Designing a minibinder against a Bursaphelenchus Apple domain protein

The target was an Apple domain-containing protein from Bursaphelenchus: MFVMCAPSTSTVEEVPSSEESTNYTSENASKTNTLQRSRISTSALDFSTLLRLPRYLQTAMIFCLLITTTVSRSAVTAKCYFFGPGTTISGSDYRREYGITRKECAESCKHDVCCMGFEFVEGQCTLKSKSLNGTITPLPNAFFGLCLDFDDEDRDRFWDHELGGKLLSSKPDISKESCIEFCGYQEDAIIYSWKTHDELDPEGQGHCECLSVLHSIRLSFGSTSGFLV

The starting design was a minibinder of 84 residues: MSSNFEGMIFPYNGEPSEESMKEAAEDLAERLLRIHPKLSEEKREEVLEIEREEFAKYSKEVNEESFYELYEALRKKLKAVIRR

The two are predicted to dock like this:
């Protein structure tokens, strides 16, 4: 579903995608003036076309991909929430790394635009893509994390995903922003989950749920979910 | 045995440190202020003061337990200010 993160090869220097224009998720566009070059991207570059070009110069032609590696990503990194020890979340594994620390596992996820979460068990790090659709389950000595998108300046929501858990209250027919505020007033709520009534009108009204415990995260077109605390 | 993750959300992805505890406390306060834009200035100041006070209290020891305790204390106290 969120496959834009694995177009041709995962290591392909990420897609610089010059999505800067046109319609699309406007809020992101206005802020990510993307690095410089873009263009074309597209190209993702493509190596095949400018492969020989002074790679060692790397003057920005490499896009896609690489772009994220040079910029001080620490200034704009995903925010992750840790859960554990003793639990993990299933699904959407796309890469494993061994012999690294829990911090290194989380950093790999934070700096990979395709990563939405990770599992860490005794030196084994498993990264999970933005197609994540899983349930929290016990696993001794395990930790897992869920990471928000790089492009979300508020860093407080998951797009097109529904966080599932213990329902504290709900409210029909309200906007997404009103849902977040409504759940923020609930004493024990730590999660909100909202779904538009009409996927063709994602800024309209929808169904709001306030939750206190996380049990799952599922793909749900038209949903917006996140942590209040 | 299995962790009590139902009440433990750990907003930083590494091992506890004074820096990560501070960042988490600031993030939580900032998020609550952002989602409640109609709070009075007095309540906004109270939220920020509580964040500083609790961070100072729990950062005297840096480990996972004090980090969880900081986060839990902030969640409860800040929401109490907002609900008042």
């Amino acid at each position: 579903m969120f496959v834009m993160c694995a177009p041709s090869t995962s290591t392909v220097e990420e897609v610089p995608s010059s999505e800067e224009s046109t319609n699309y998720t406007s809020e992101n566009a206005s802020k990510t003036n993307t690095l410089q070059r873009s263009r074309i991207s597209t190209s993702a570059l493509d190596f095949s076309t400018l492969l020989r070009l002074p790679r060692y110069l790397q003057t920005a032609m490499i896009f896609c991909l690489l772009i994220t590696t040079t910029v001080s990503r620490s200034a704009v990194t995903a925010k992750c929430y840790f859960f554990g020890p003793g639990t993990t979340i299933s699904g959407s594994d796309y890469r494993r790394e061994y012999g690294i620390t829990r911090k290194e596992c989380a950093e790999s996820c934070k700096h990979d635009v395709c990563c939405m979460g990770f599992e860490f068990v005794e030196g084994q790090c498993t990264l999970k893509s933005k197609s994540l659709n899983g349930t929290i389950t016990p696993l001794p000595n395990a930790f897992f994390g869920l990471c928000l998108d790089f492009d979300d300046e508020d860093r407080d929501r998951f797009w097109d995903h529904e966080l599932g858990g213990k329902l504290l209250s709900s409210k029909p027919d309200i906007s997404k922003e009103s849902c977040i505020e409504f759940c923020g007033y609930q004493e024990d709520a730590i999660i909100y989950s909202w779904k538009t009534h009409d996927e063709l009108d994602p800024e309209g009204q929808g169904h709001c749920e306030c939750l206190s415990v996380l049990h799952s995260i599922r793909l749900s077109f038209g949903s917006t979910s996140g942590f209040l605390v | 045995m299995s962790s009590n993750f139902e009440g433990m959300i750990f907003p930083y992805n590494g091992e506890p440190s004074e820096e990560s505890m501070k960042e988490a406390a600031e993030d939580l306060a900032e998020r609550l202020l952002r989602i409640h834009p109609k709070l009075s200035e007095e309540k906004r100041e109270e939220v920020l003061e509580i964040e500083r006070e609790e961070f100072a209290k729990y950062s005297k020891e840096v480990n996972e337990e004090s980090f969880y305790e900081l986060y839990e204390a902030l969640r409860k106290k800040l929401k109490a200010v907002i609900r008042r």

The site included a target strand carrying Tyr81, Phe82 and Phe83, a helix bearing Arg102 and Lys110, the stretch from Ile180 to Ala189, and the terminal Leu228 and Val229. All structures and outcomes here were computed, not measured in a laboratory. Each trial altered the incumbent, the best design so far, and was compared with it.

Trial 1. Changing glutamate 15 to isoleucine and glutamate 64 to arginine was predicted to weaken binding. In the binder's third helix, Glu64 had formed a salt bridge with target Arg102, whereas arginine rested against target Pro85. Loop position 15 made only glancing contact either way. Losing the charge pair was a plausible cause, though neither replacement was tested alone.

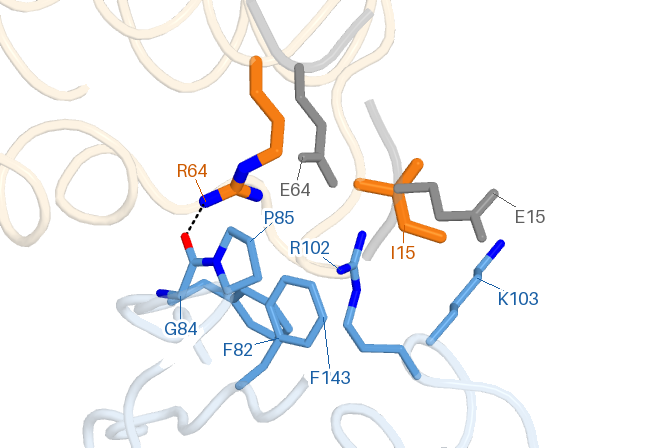
Glutamate 64 to arginine and glutamate 15 to isoleucine near target Pro85, Arg102 and Lys103, with old side chains gray, new ones orange and target residues blue. Dashes in these pictures mark polar contacts in a single prediction; the text counts only contacts that most of the models share.

Trial 2. In the computational screen, asparagine 13 to methionine with histidine 36 to phenylalanine weakened binding greatly. Both sat in binder loops, Asn13 against target Ala106 and Lys110, and His36 against target Gly184 and Tyr185. The variant could not be placed reliably on the target, so its contacts offered no explanation.

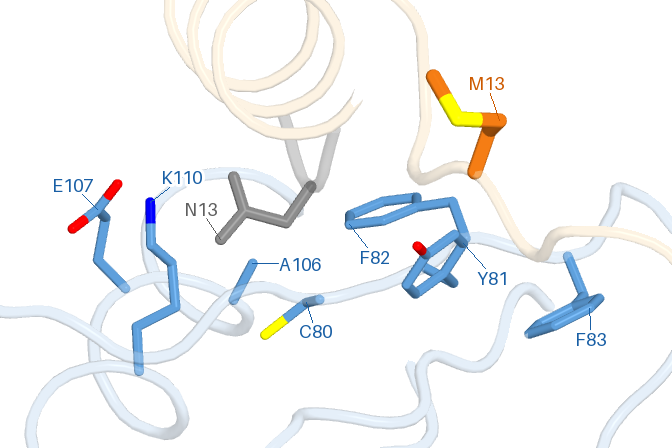
Asparagine 13 to methionine, overlaid on the incumbent's pose, near target Ala106, Glu107 and Lys110.

Trial 3. With arginine 83 changed to asparagine, the binder's engagement was expected to be impaired. Near the end of the third helix, Arg83 had hydrogen-bonded to the backbone of target Tyr185 and lain against Tyr185 and Glu187. Asparagine only grazed them, probably being too short, and binder Lys79 also lost its bond to target Ala189.

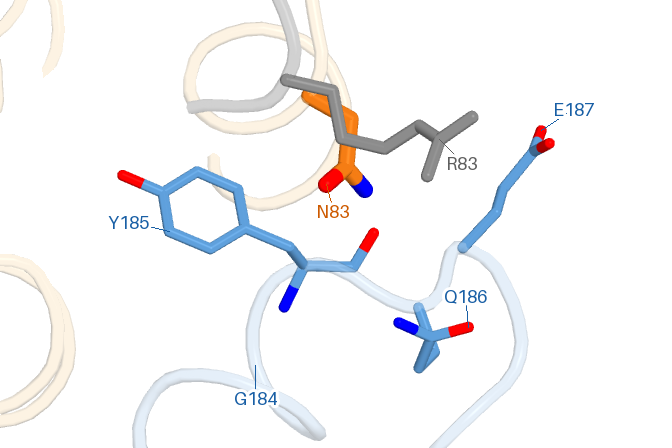
Arginine 83 to asparagine beside target Gly184, Tyr185 and Glu187.

Trial 4. Taken on its own, lysine 38 to tryptophan appeared strongly unfavorable to predicted binding. This loop lysine had scarcely reached target Glu181. Tryptophan pressed against it, but the binder shifted, separating its Ile35 from target Ile180 and its His36 from target Gly184 and Tyr185. The bulky ring seemed to buy one contact at its neighbors' expense.

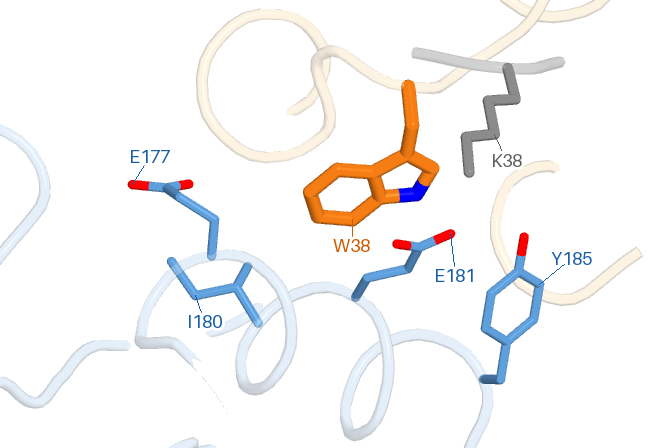
Lysine 38 to tryptophan near target Ile180, Glu181 and Tyr185.

Trial 5. The computed outcome of lysine 79 to asparagine was a large loss. From the third helix, binder Lys79 had hydrogen-bonded to the backbone of target Gly184, Gln186 and Ala189. Asparagine merely brushed Gly184, and binder Arg83 lost its bond to target Tyr185. Lysine's long, amine-tipped chain can reach several carbonyl oxygens at once, which likely suited this loop.

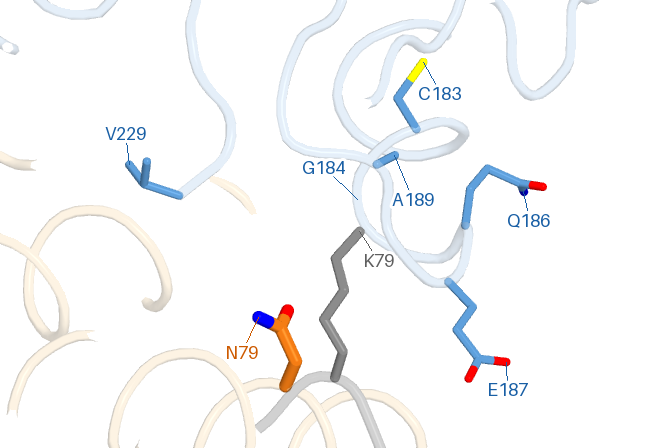
Lysine 79 to asparagine near target Gly184, Gln186 and Ala189.

Trial 6. What proline 11 to tyrosine did to predicted binding was strengthen it. In the binder's first strand, proline had lain against target Tyr81, while tyrosine met target Phe82. Binder Phe10 now contacted Tyr81, and binder Tyr12 and Leu32 reached target Lys79 and Val229 respectively, although binder Ile9 lost several contacts. Aromatic packing or a backbone freed from proline may have helped. This design became the incumbent.

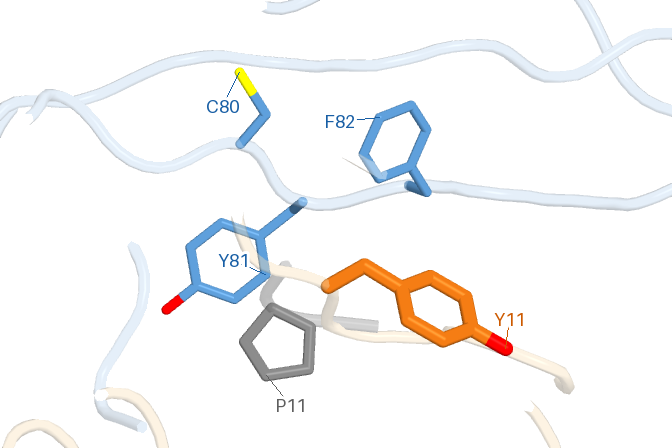
Proline 11 to tyrosine beside target Cys80, Tyr81 and Phe82.

Trial 7. In the screen, arginine 31 to lysine with arginine 83 to tyrosine was predicted to weaken binding sharply. In the first helix, lysine gave up Arg31's salt bridge with target Asp156, though it hydrogen-bonded to target Tyr81 and Phe227. Binder Tyr83 bonded to the backbone of target Gly184 and Tyr185 but left Glu187, and binder Ile82 came away from Tyr185. The new bonds apparently did not compensate, and the blame could not be divided.

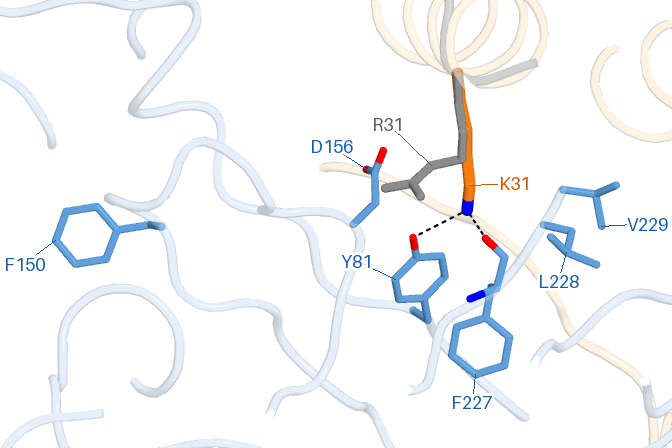
Arginine 31 to lysine near target Tyr81, Asp156 and Phe227.

Trial 8. Once the binder took on phenylalanine 5 to tyrosine and isoleucine 35 to valine, its modelled engagement was impaired. Loop residue Phe5 had lacked a steady contact, whereas tyrosine nestled against target Phe83, Ile136, Val213 and Leu214. In the first helix, valine retained target Ile180 but lost Leu228, and binder Tyr11 also left target Phe82. These losses may have outweighed the new packing.

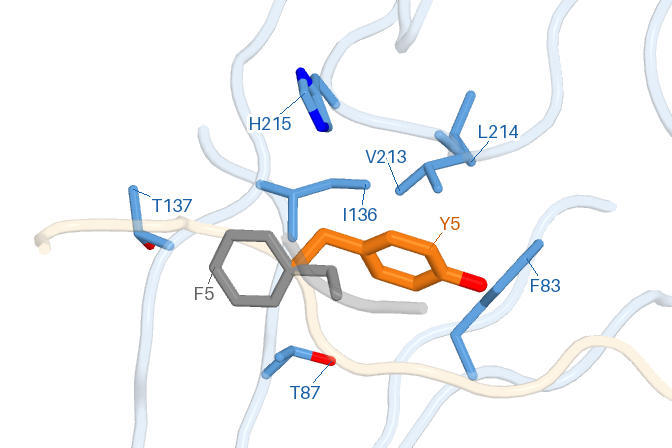
Phenylalanine 5 to tyrosine among target Phe83, Ile136, Val213 and Leu214.

Trial 9. Taken together, phenylalanine 10 to asparagine and isoleucine 35 to valine strongly disfavored predicted binding. Strand position 10 still touched target Tyr81, but with a small polar group in place of a ring. Valine again missed target Leu228, and binder Leu32 lost target Val229. Reduced hydrophobic burial could explain this, although valine was never tested alone.

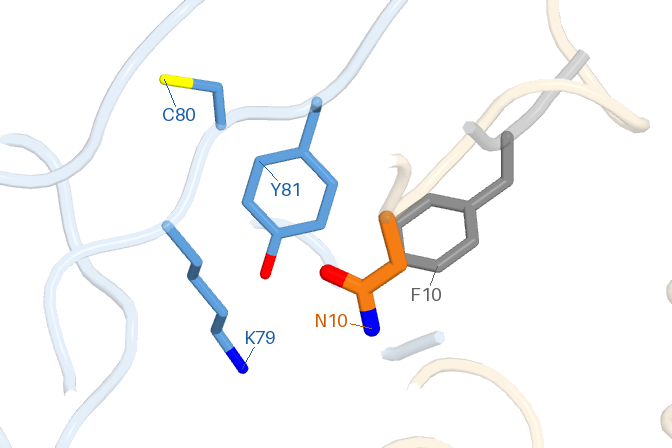
Phenylalanine 10 to asparagine near target Lys79 and Tyr81, with the incumbent overlaid on the variant's pose.

Trial 10. The predicted outcome of phenylalanine 5 to methionine with methionine 8 to serine was essentially no change. Binder Met5 only skimmed target Ile136 and its surroundings. Loop residue Met8 had packed against target Tyr81, Phe83 and Phe227, while serine made only faint contacts. That packing was perhaps dispensable, or offset as binder Arg31 settled against Tyr81. The incumbent stayed.

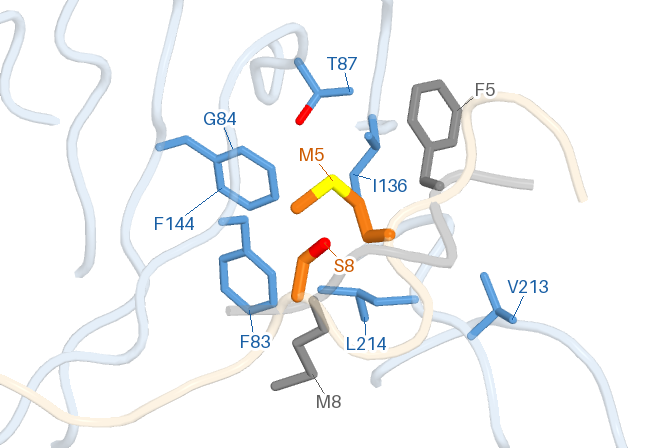
Phenylalanine 5 to methionine and methionine 8 to serine near target Phe83, Thr87 and Ile136.

Trial 11. What histidine 36 to phenylalanine did to predicted binding was weaken it severely. Binder His36 had rested against target Glu181, Gly184 and Tyr185, and the variant had no dependable pose. This replacement alone could therefore have accounted for trial 2. Histidine's smaller, polar ring may suit this partly charged surface better.

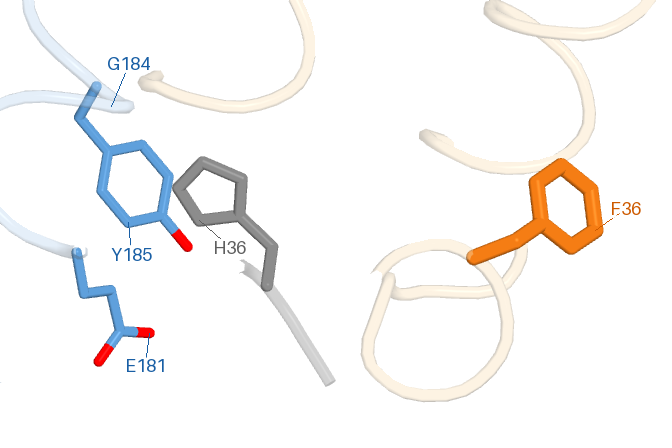
Histidine 36 to phenylalanine, overlaid on the incumbent's pose, near target Glu181, Gly184 and Tyr185.

Trial 12. In the screen, methionine 8 to valine with aspartate 27 to leucine was predicted to weaken binding. Neither new side chain held a steady contact. Met8's aromatic packing disappeared, as did the salt bridge from Asp27, in the first helix, to target Lys79. Since serine had been tolerated at position 8 in trial 10, the missing charge pair was the likelier, though unproven, cause.

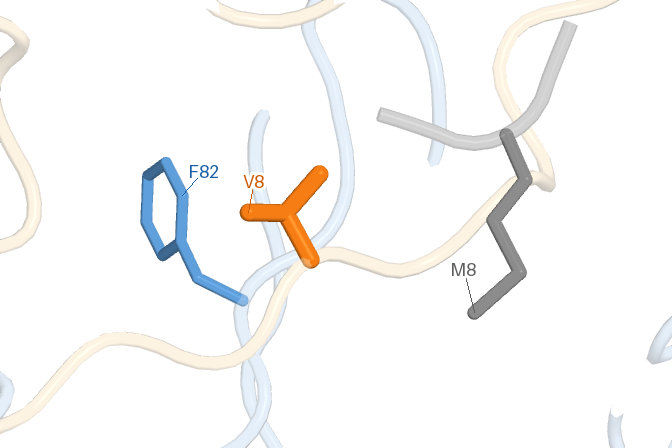
Methionine 8 to valine near target Phe82, with the incumbent overlaid on the variant's pose.

Trial 13. With isoleucine 82 changed to phenylalanine, engagement was expected to be badly impaired. Binder Ile82, in the third helix, had packed against target Tyr185, which the larger ring hardly touched. Binder Arg83 gained a salt bridge with target Glu187 but lost its bond to Tyr185, and contacts with target Leu228 and Val229 thinned. Shape probably mattered more than hydrophobicity here.

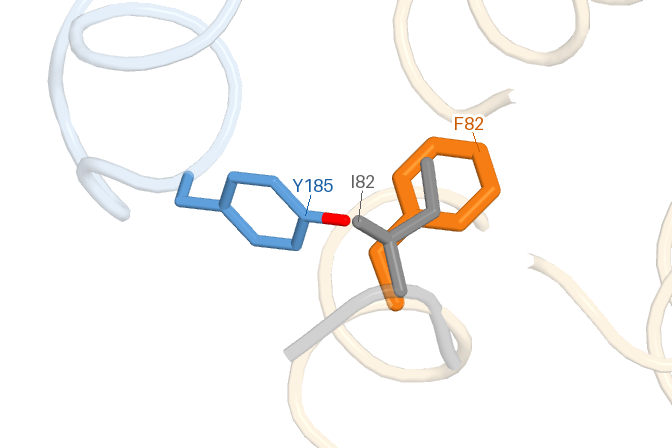
Isoleucine 82 to phenylalanine beside target Tyr185.

Trial 14. Taken together, leucine 32 to isoleucine and lysine 79 to leucine appeared highly unfavorable to predicted binding. Position 32, in the first helix, kept its contact with target Val229. Binder Leu79 also met Val229, but its side chain could not donate lysine's hydrogen bonds, and the binder shifted. As in trial 5, losing those backbone bonds was the likely explanation.

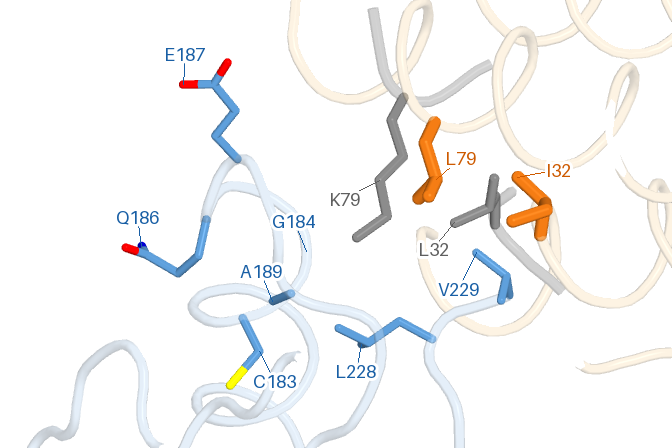
Lysine 79 to leucine and leucine 32 to isoleucine near target Gly184, Gln186, Ala189 and Val229.

Trial 15. The computed outcome of methionine 8 to phenylalanine with tyrosine 12 to serine was an improvement. Binder Phe8 only grazed target Phe82 and Phe83, giving up methionine's packing. Loop residue Tyr12 had leaned on target Lys79, whereas Ser12 made a backbone hydrogen bond to target Lys110, and binder Asp27 now packed against that Lys79. The loop may have settled better, but neither replacement was isolated. Both were kept.

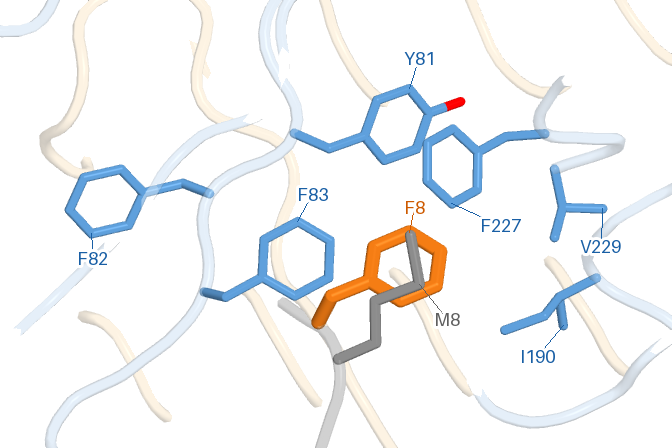
Methionine 8 to phenylalanine near target Tyr81, Phe82 and Phe83.

The best design carried proline 11 to tyrosine, methionine 8 to phenylalanine and tyrosine 12 to serine. It had a confidently modelled interface and was predicted to bind far better than the start: MSSNFEGFIFYSNGEPSEESMKEAAEDLAERLLRIHPKLSEEKREEVLEIEREEFAKYSKEVNEESFYELYEALRKKLKAVIRR

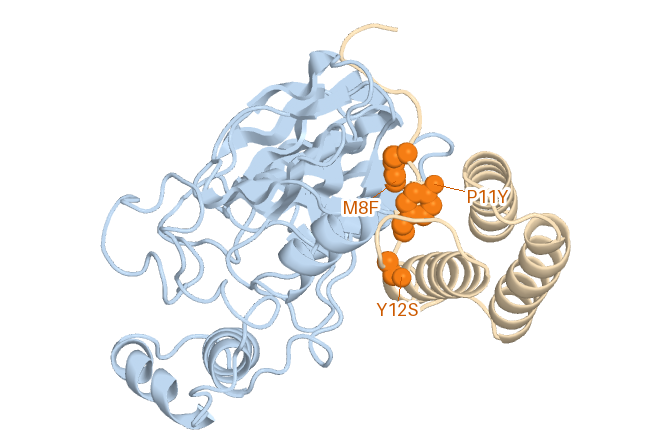
The final complex, with the target pale blue, the binder pale orange and side chains differing from the start as orange spheres.

For this target, the predictions favored long, positive hydrogen-bond donors, binder Lys79 and Arg83, facing the backbone around target Gly184 to Ala189, with binder His36 and Ile82 fitted against target Tyr185. They also favored tyrosine over proline at binder position 11.

Paired replacements gave less certain support to acidic binder Asp27 and Glu64 opposite target Lys79 and Arg102, to binder Arg31 and Phe10 near target Tyr81, and to binder Ile35 spanning target Ile180 and Leu228. Phe8 and Ser12 were favored as a pair. The changes to avoid were shortening the donors, removing the charge pairs, and introducing phenylalanine at binder position 36 or 82 or tryptophan at 38.